Biochemist: The target is archaeal ribonuclease P protein component 2, or possibly one domain of it, from the enzyme that trims transfer RNA precursors.

Target sequence: MKPMLPTLKEKKRYIVFEIISDEKISSILAKKTISDDCLKFLGELGVSRSGLMIISDQFKDNIGIVKANNKYVDEVKTALSLIKKIDNKKVIVNTIGVSGTLKKAKIKFIEKMEAK

Starting minibinder, 73 residues: SDEDEEILQREIVRMRRLLVEYISEFRELVRNSSGKDRRLYARTIIQHMNDFRALRRSLKRRRRELRARRAQQ

Where do they meet?

Structural biologist: The binder's first two helices cover a helical face of the target, including Phe41, Glu75, Thr78 and Leu82, and reach a strand carrying Ile92 and Asn94. All structures and binding outcomes here are computational predictions, and none has been measured.

Biochemist: What happens with threonine in place of Glu11, in the binder's first helix?

Structural biologist: Glu11 has no stable contact with the target. The variant outperforms the start in silico and becomes the running best. Thr11 rests against target Phe41, which probably suits a small, uncharged neighbour. Elsewhere, binder Leu18 reaches target Leu82, and binder Asp4 and Glu21 form salt bridges with target Arg49 and Lys84, respectively.

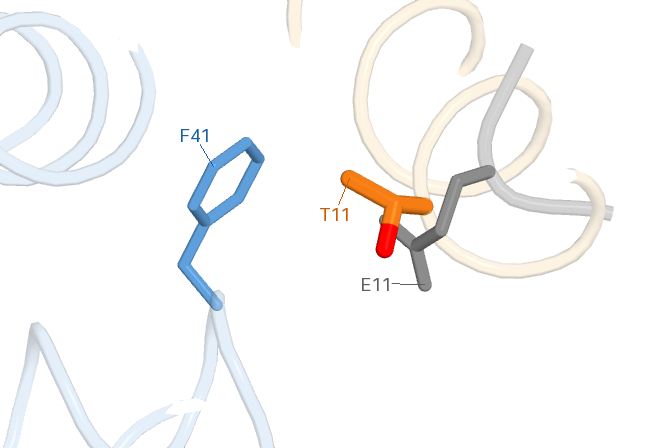
Threonine in place of Glu11 near target Phe41, with the old side chain gray, the new one orange and target residues blue. Dashes in these pictures mark polar contacts in a single prediction; the text goes by what most predictions agree on, which may be fewer bonds.

Biochemist: And glutamate in place of Leu55, in the second helix?

Structural biologist: Leu55 nestles among target Phe41, Asp74, Glu75 and Thr78. This is expected to be a much weaker binder than the running best. No reliable bound arrangement emerges, plausibly because a negative charge is costly to bury beside acidic residues.

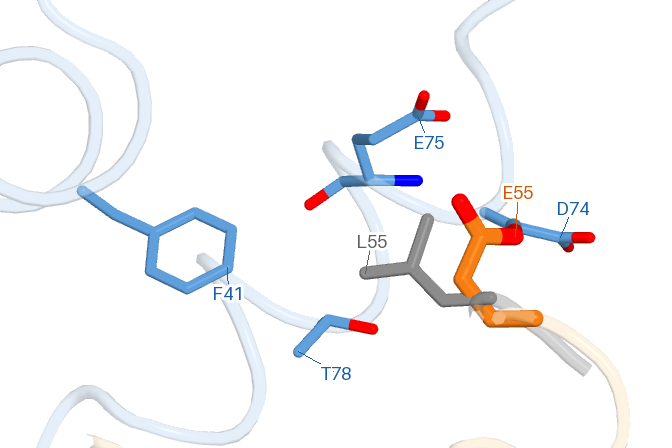
Glutamate in place of Leu55, with target Phe41, Asp74, Glu75 and Thr78.

Biochemist: What about threonine in place of Glu21 and valine in place of Leu29?

Structural biologist: From the first helix, Glu21 pairs with target Lys84 and Leu29 touches target Ile92. The variant underperforms the running best in silico. Thr21 has no lasting partner, Val29 only grazes Ile92, and binder Gln47 and Asp51 lose polar contacts. Either shortened side chain could be responsible.

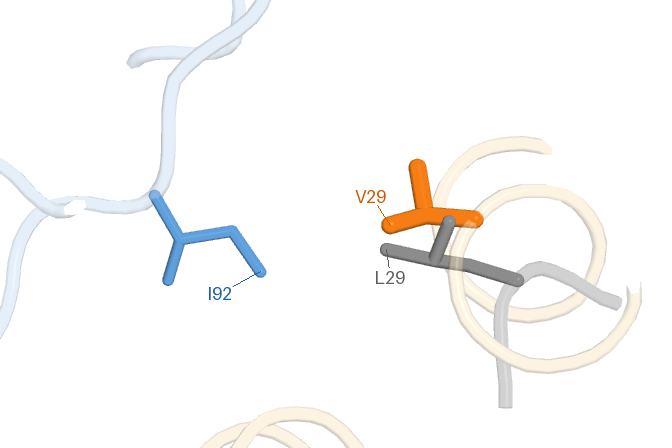
Valine in place of Leu29, with target Ile92.

Biochemist: Phenylalanine in place of Met15, with threonine in place of Tyr22?

Structural biologist: These first-helix residues lie against target Phe41 and Leu82, respectively. A weaker binder than the running best is expected. Both contacts persist and Phe15 adds target Thr78, so the contacts don't explain the decline.

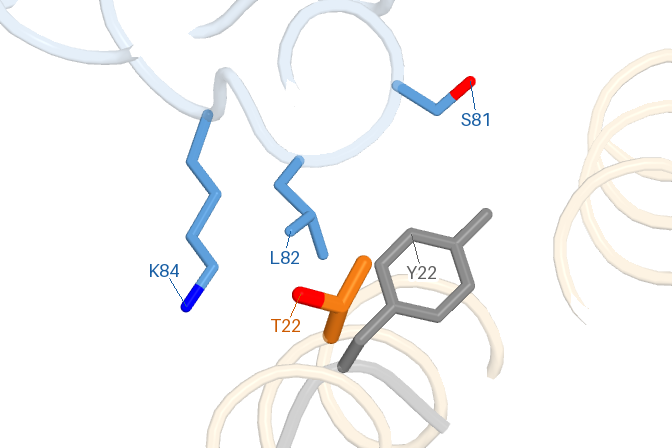
Threonine in place of Tyr22, with target Ser81, Leu82 and Lys84.

Biochemist: How does isoleucine in place of Thr11 fare?

Structural biologist: Thr11 touches target Phe41. In silico the variant is about level with the running best, so threonine stays. Ile11 keeps that contact and adds target Leu42 and Glu75, but extra hydrophobic bulk apparently brings no net benefit here.

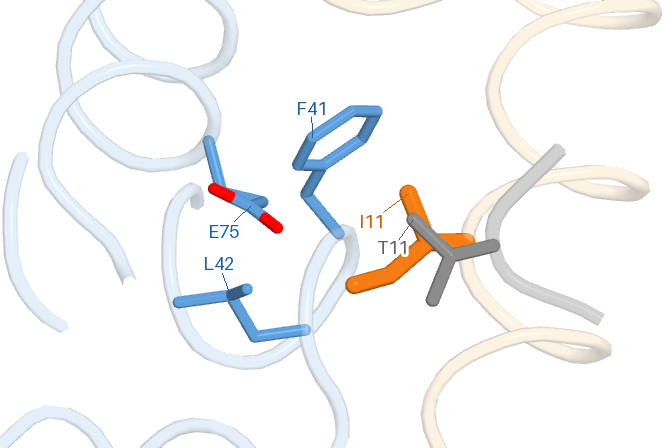
Isoleucine in place of Thr11, with target Phe41, Leu42 and Glu75.

Biochemist: What of lysine in place of Asp4 and tyrosine in place of Arg62?

Structural biologist: Asp4, early in the first helix, pairs with target Arg49. Arg62, in the second, pairs with target Glu75 and hydrogen-bonds to the backbone of target Lys71. The variant underperforms the running best badly in silico, and its placement is uncertain. Lysine may repel Arg49, and tyrosine cannot replace a salt bridge, but their effects aren't separable.

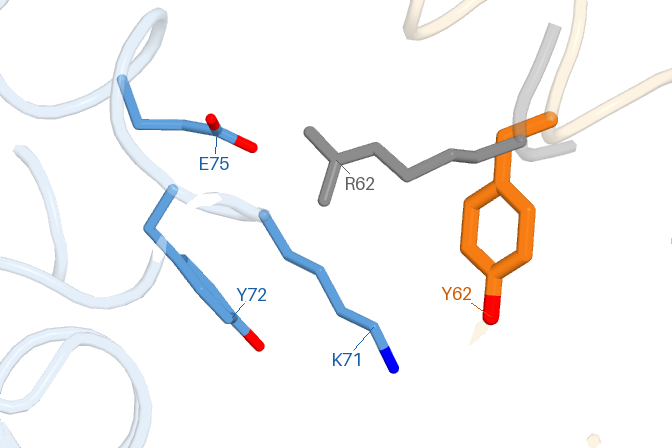
Tyrosine in place of Arg62, with target Lys71, Tyr72 and Glu75.

Biochemist: And phenylalanine in place of Gln47, with glutamine in place of Leu55?

Structural biologist: Gln47, in the second helix, hydrogen-bonds to target Asn94 and the backbone of target Thr95, while Leu55 sits by target Phe41 and Thr78. Expect a far weaker binder than the running best. The prediction settles on no dependable complex; lost hydrogen bonds and lost nonpolar packing could both contribute.

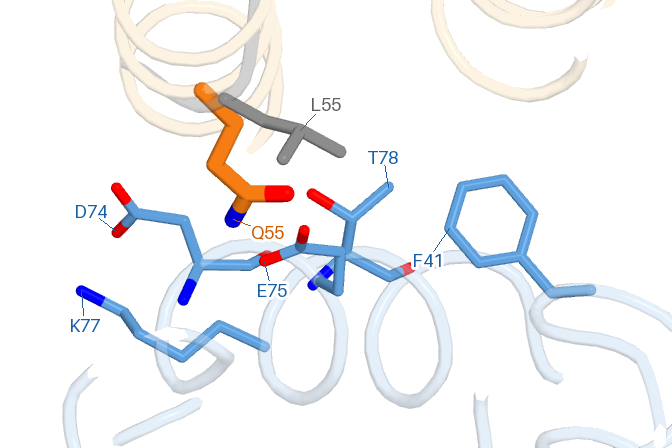
Glutamine in place of Leu55, laid onto the earlier design's pose, with target Phe41, Asp74, Glu75, Lys77 and Thr78.

Biochemist: Tyrosine in place of Leu29, plus asparagine in place of Leu55?

Structural biologist: Leu29 meets target Ile92, and Leu55 the patch around target Thr78. In silico, this greatly underperforms the running best. Tyr29 contacts target Lys90 instead, and Asn55 merely brushes target Asp74, Lys77 and Thr78. The first helix gains contacts near its beginning, but binder Met15 and Tyr22 lose theirs, suggesting a poorly seated centre.

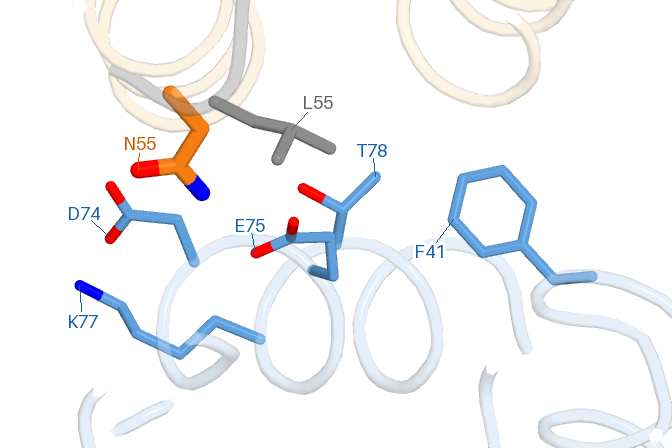
Asparagine in place of Leu55, with target Phe41, Asp74, Glu75, Lys77 and Thr78.

Biochemist: What about phenylalanine in place of Leu29 and proline in place of Leu55?

Structural biologist: The leucines again start beside target Ile92 and Thr78. The variant is expected to bind much more weakly than the running best, and no trustworthy docking appears. Proline may distort the second helix, although the phenylalanine could also matter.

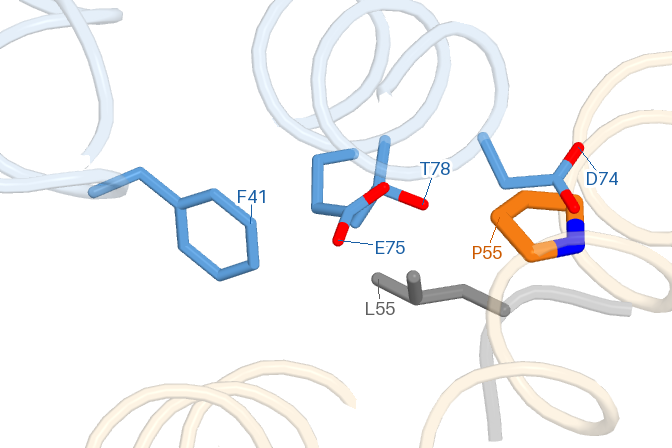
Proline in place of Leu55, laid onto the earlier design's pose, with target Phe41, Asp74, Glu75 and Thr78.

Biochemist: Isoleucine in place of Leu18, with serine in place of Tyr22?

Structural biologist: Both first-helix residues touch target Leu82, and Leu18 also meets target Phe41. The pair underperforms the running best by a wide margin in silico. Ile18 keeps its partners, but Ser22 has none, and binder Glu21 and Leu40 lose target Lys84 and Ile20. Both variants that shrink Tyr22 fall behind, hinting that its ring matters, though neither isolates it.

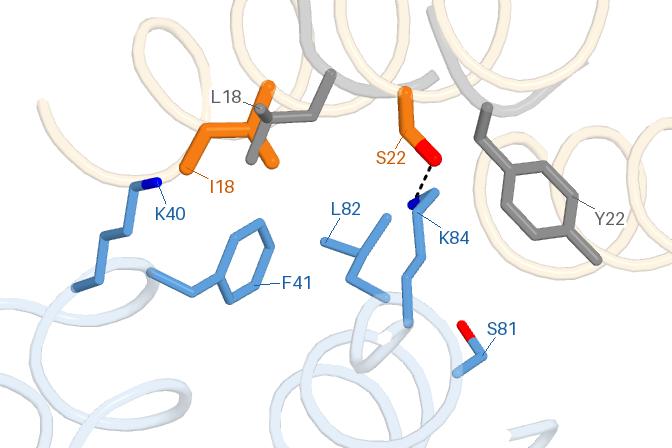
Isoleucine in place of Leu18 and serine in place of Tyr22, with target Lys40, Phe41, Ser81, Leu82 and Lys84.

Biochemist: And isoleucine in place of Met15?

Structural biologist: Met15 leans on target Phe41. This is expected to be a weaker binder than the running best. Ile15 retains the contact, but binder Asp4 and Glu21 lose their salt bridges and binder Ile7 leaves target Leu45. Branching close to the backbone may nudge the helix.

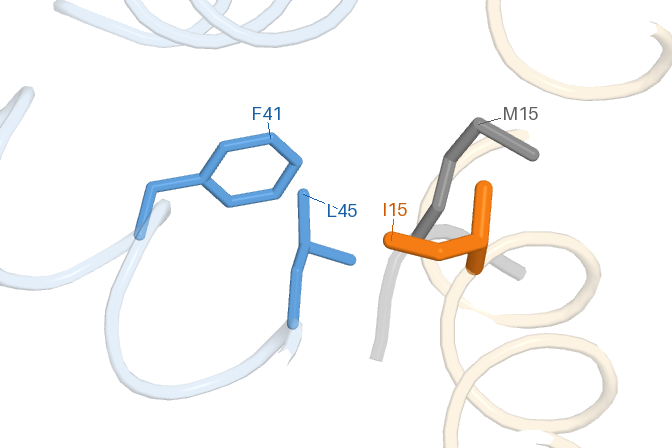
Isoleucine in place of Met15, with target Phe41 and Leu45.

Biochemist: How about leucine in place of Ile7 and threonine in place of Tyr41?

Structural biologist: Binder Ile7 touches target Leu45 and Arg49, while binder Tyr41, in the second helix, covers target Ile92. The variant heavily underperforms the running best in silico. Leu7 moves to target Gly46, Thr41 still reaches Ile92, and binder Glu21 loses its salt bridge. Poorer fit at either position might account for it.

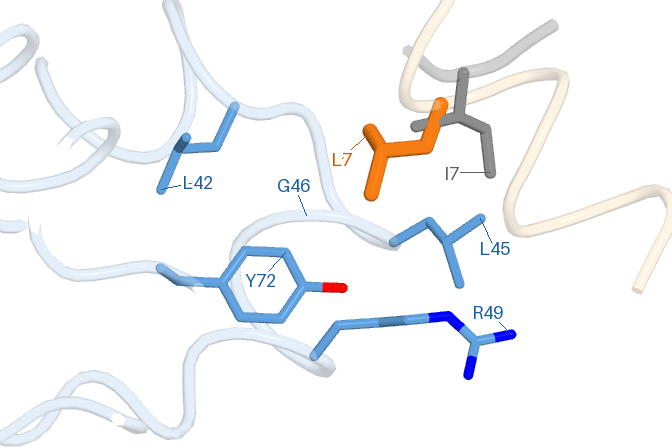
Leucine in place of Ile7, with target Leu42, Leu45, Gly46, Arg49 and Tyr72.

Biochemist: What does asparagine in place of Leu55 do alone?

Structural biologist: It replaces the leucine lying against target Phe41, Asp74, Glu75 and Thr78. A far weaker binder than the running best is expected, with no well-defined position on the target. Since a neutral polar residue also does poorly, the need is probably for leucine's nonpolar bulk and helical preference, beyond simply avoiding charge.

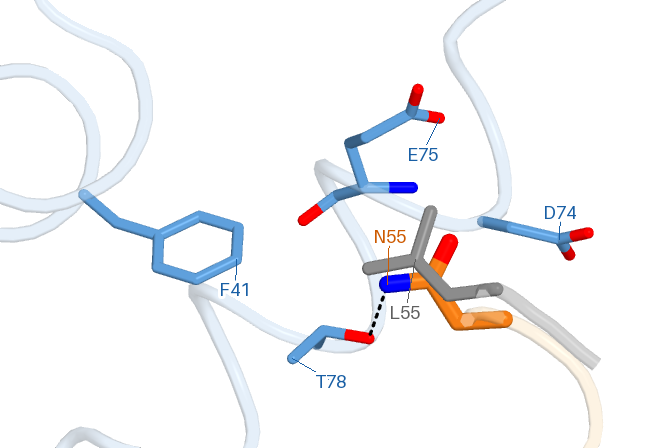
Asparagine in place of Leu55, with target Phe41, Asp74, Glu75 and Thr78.

Biochemist: And threonine in place of Ile12?

Structural biologist: Ile12, in the first helix, has no persistent target partner. The variant outperforms the running best in silico and replaces it. Thr12 has no partner either, but binder Arg14 and Met15 gain contacts with target Lys40 and Thr78, and binder Asp51 hydrogen-bonds to target Ser81. The benefit seems indirect.

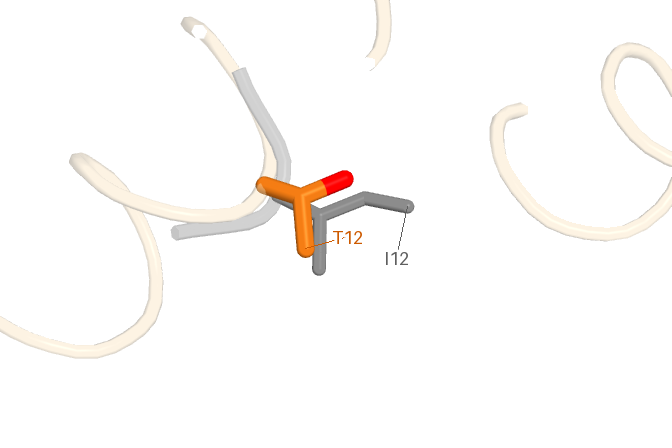
Threonine in place of Ile12, with no target residue near enough to draw.

Biochemist: Leucine in place of Met15, together with asparagine in place of Asp51?

Structural biologist: Met15 now touches target Phe41 and Thr78. Asp51, in the second helix, has a salt bridge to target Lys77 and that bond to Ser81. This is expected to be a stronger binder than the running best, and both substitutions carry forward. Leu15 keeps only Phe41, while Asn51 keeps both partners without the salt bridge. Binder His48 takes over from Gln47 in hydrogen-bonding to target Asn94. These contacts don't clearly explain the gain.

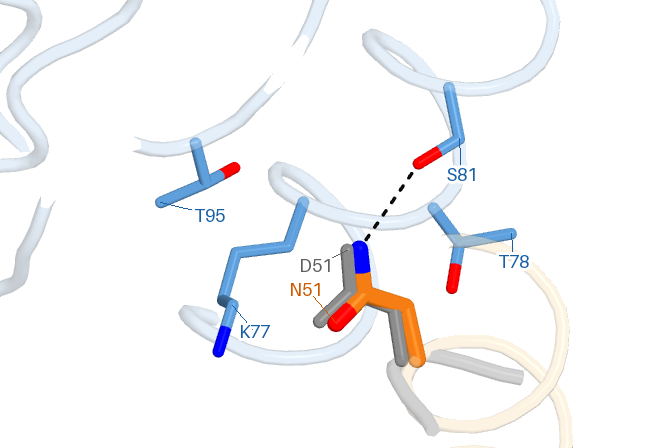
Asparagine in place of Asp51, with target Lys77, Thr78, Ser81 and Thr95.

Biochemist: What about asparagine in place of Thr44 and tyrosine in place of His48?

Structural biologist: Both sit in the second helix. Thr44 meets target Ile92; His48 touches target Ser81 and hydrogen-bonds to target Asn94 and the Val93 backbone. In silico the variant underperforms the running best severely. Asn44 keeps Ile92, but Tyr48 trades histidine's contacts for target Leu82, which binder Leu18 and Phe52 lose. The larger ring may crowd them out.

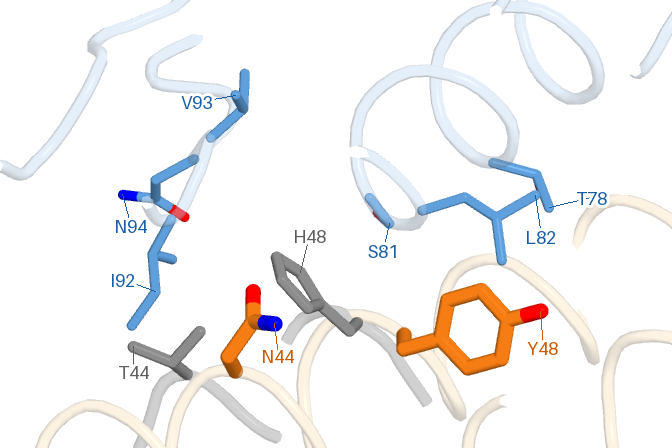
Tyrosine in place of His48 and asparagine in place of Thr44, with target Ser81, Leu82, Ile92, Val93 and Asn94.

Biochemist: And phenylalanine in place of His48?

Structural biologist: His48 starts with the same links to target Ser81, Val93 and Asn94. The expectation is a much weaker binder than the running best. Phe48 lies against target Leu82, binder Phe52 loses target Thr78 and Ser81, and binder Asn51 loses its bond to Ser81. Missing hydrogen bonds and competition between neighbouring rings are plausible causes.

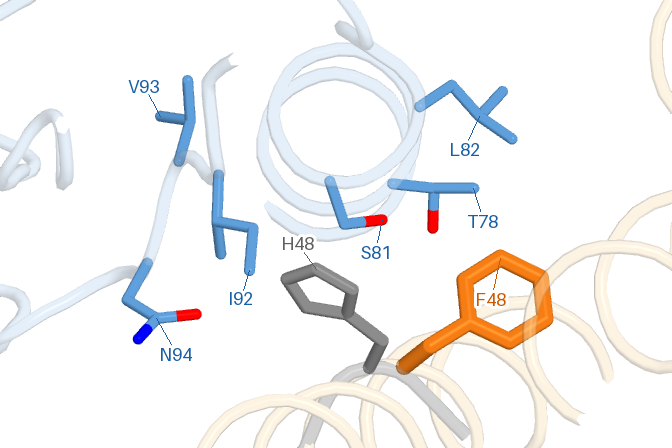
Phenylalanine in place of His48, with target Thr78, Ser81, Leu82, Val93 and Asn94.

Biochemist: Phenylalanine in place of His48, with histidine in place of Phe52?

Structural biologist: His48 has those same partners, and Phe52, a helical turn away, covers target Thr78, Ser81 and Leu82. This variant outperforms the running best in silico, and both substitutions are kept. Phe48 touches Ser81, while His52 makes no consistent contact. The binder shifts: its Asp4 and Leu8 gain target Leu45, Leu8 also reaches target Tyr72, and its Glu3 and Ile7 lose contacts. Because Phe48 alone does so poorly, the smaller His52 probably makes room for it.

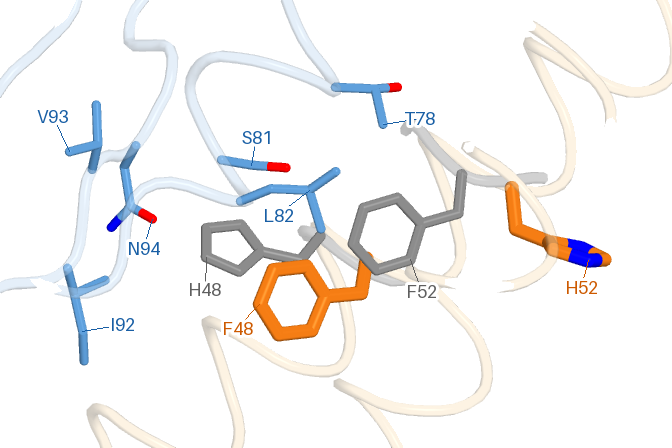
Phenylalanine in place of His48 and histidine in place of Phe52, with target Thr78, Ser81, Leu82, Val93 and Asn94.

Biochemist: Which design is best overall?

Structural biologist: That one, carrying Thr11, Thr12, Leu15, Phe48, Asn51 and His52. It is expected to be a far stronger binder than the start, and its interface is confidently predicted.

Final sequence: SDEDEEILQRTTVRLRRLLVEYISEFRELVRNSSGKDRRLYARTIIQFMNNHRALRRSLKRRRRELRARRAQQ

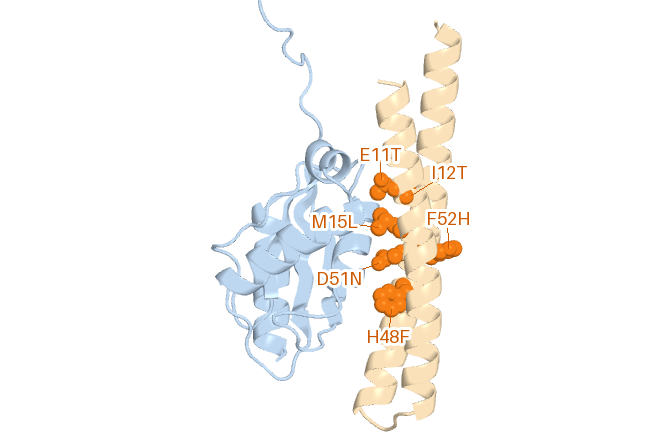
The final complex, with the target pale blue, the binder pale orange and side chains that differ from the start as orange spheres.

Biochemist: So what does this target want from a binder?

Structural biologist: The predictions favor a nonpolar centre, with binder Leu15, Leu18, Tyr22 and Leu55 covering target Phe41, Thr78 and Leu82, and binder Leu40, Tyr41 and Thr44 around target Ile92. Around it they favor complementary charges: binder Asp4, Glu25 and Arg62 opposite target Arg49, Lys84 and Glu75. Binder amides Gln47 and Asn51 supply hydrogen bonds to target Asn94 and Ser81. Threonine or isoleucine suits binder position 11, and threonine suits position 12, where it ultimately bonds to target Glu75.

They disfavor polar residues or proline at binder position 55, and isoleucine at 15. Shrinking Tyr22 or replacing the charges at 4 and 62 also looks unfavorable, though only paired substitutions support that. Binder positions 48 and 52 are best chosen together: the predictions favor one histidine and one phenylalanine, preferably with phenylalanine at 48, over two large rings side by side.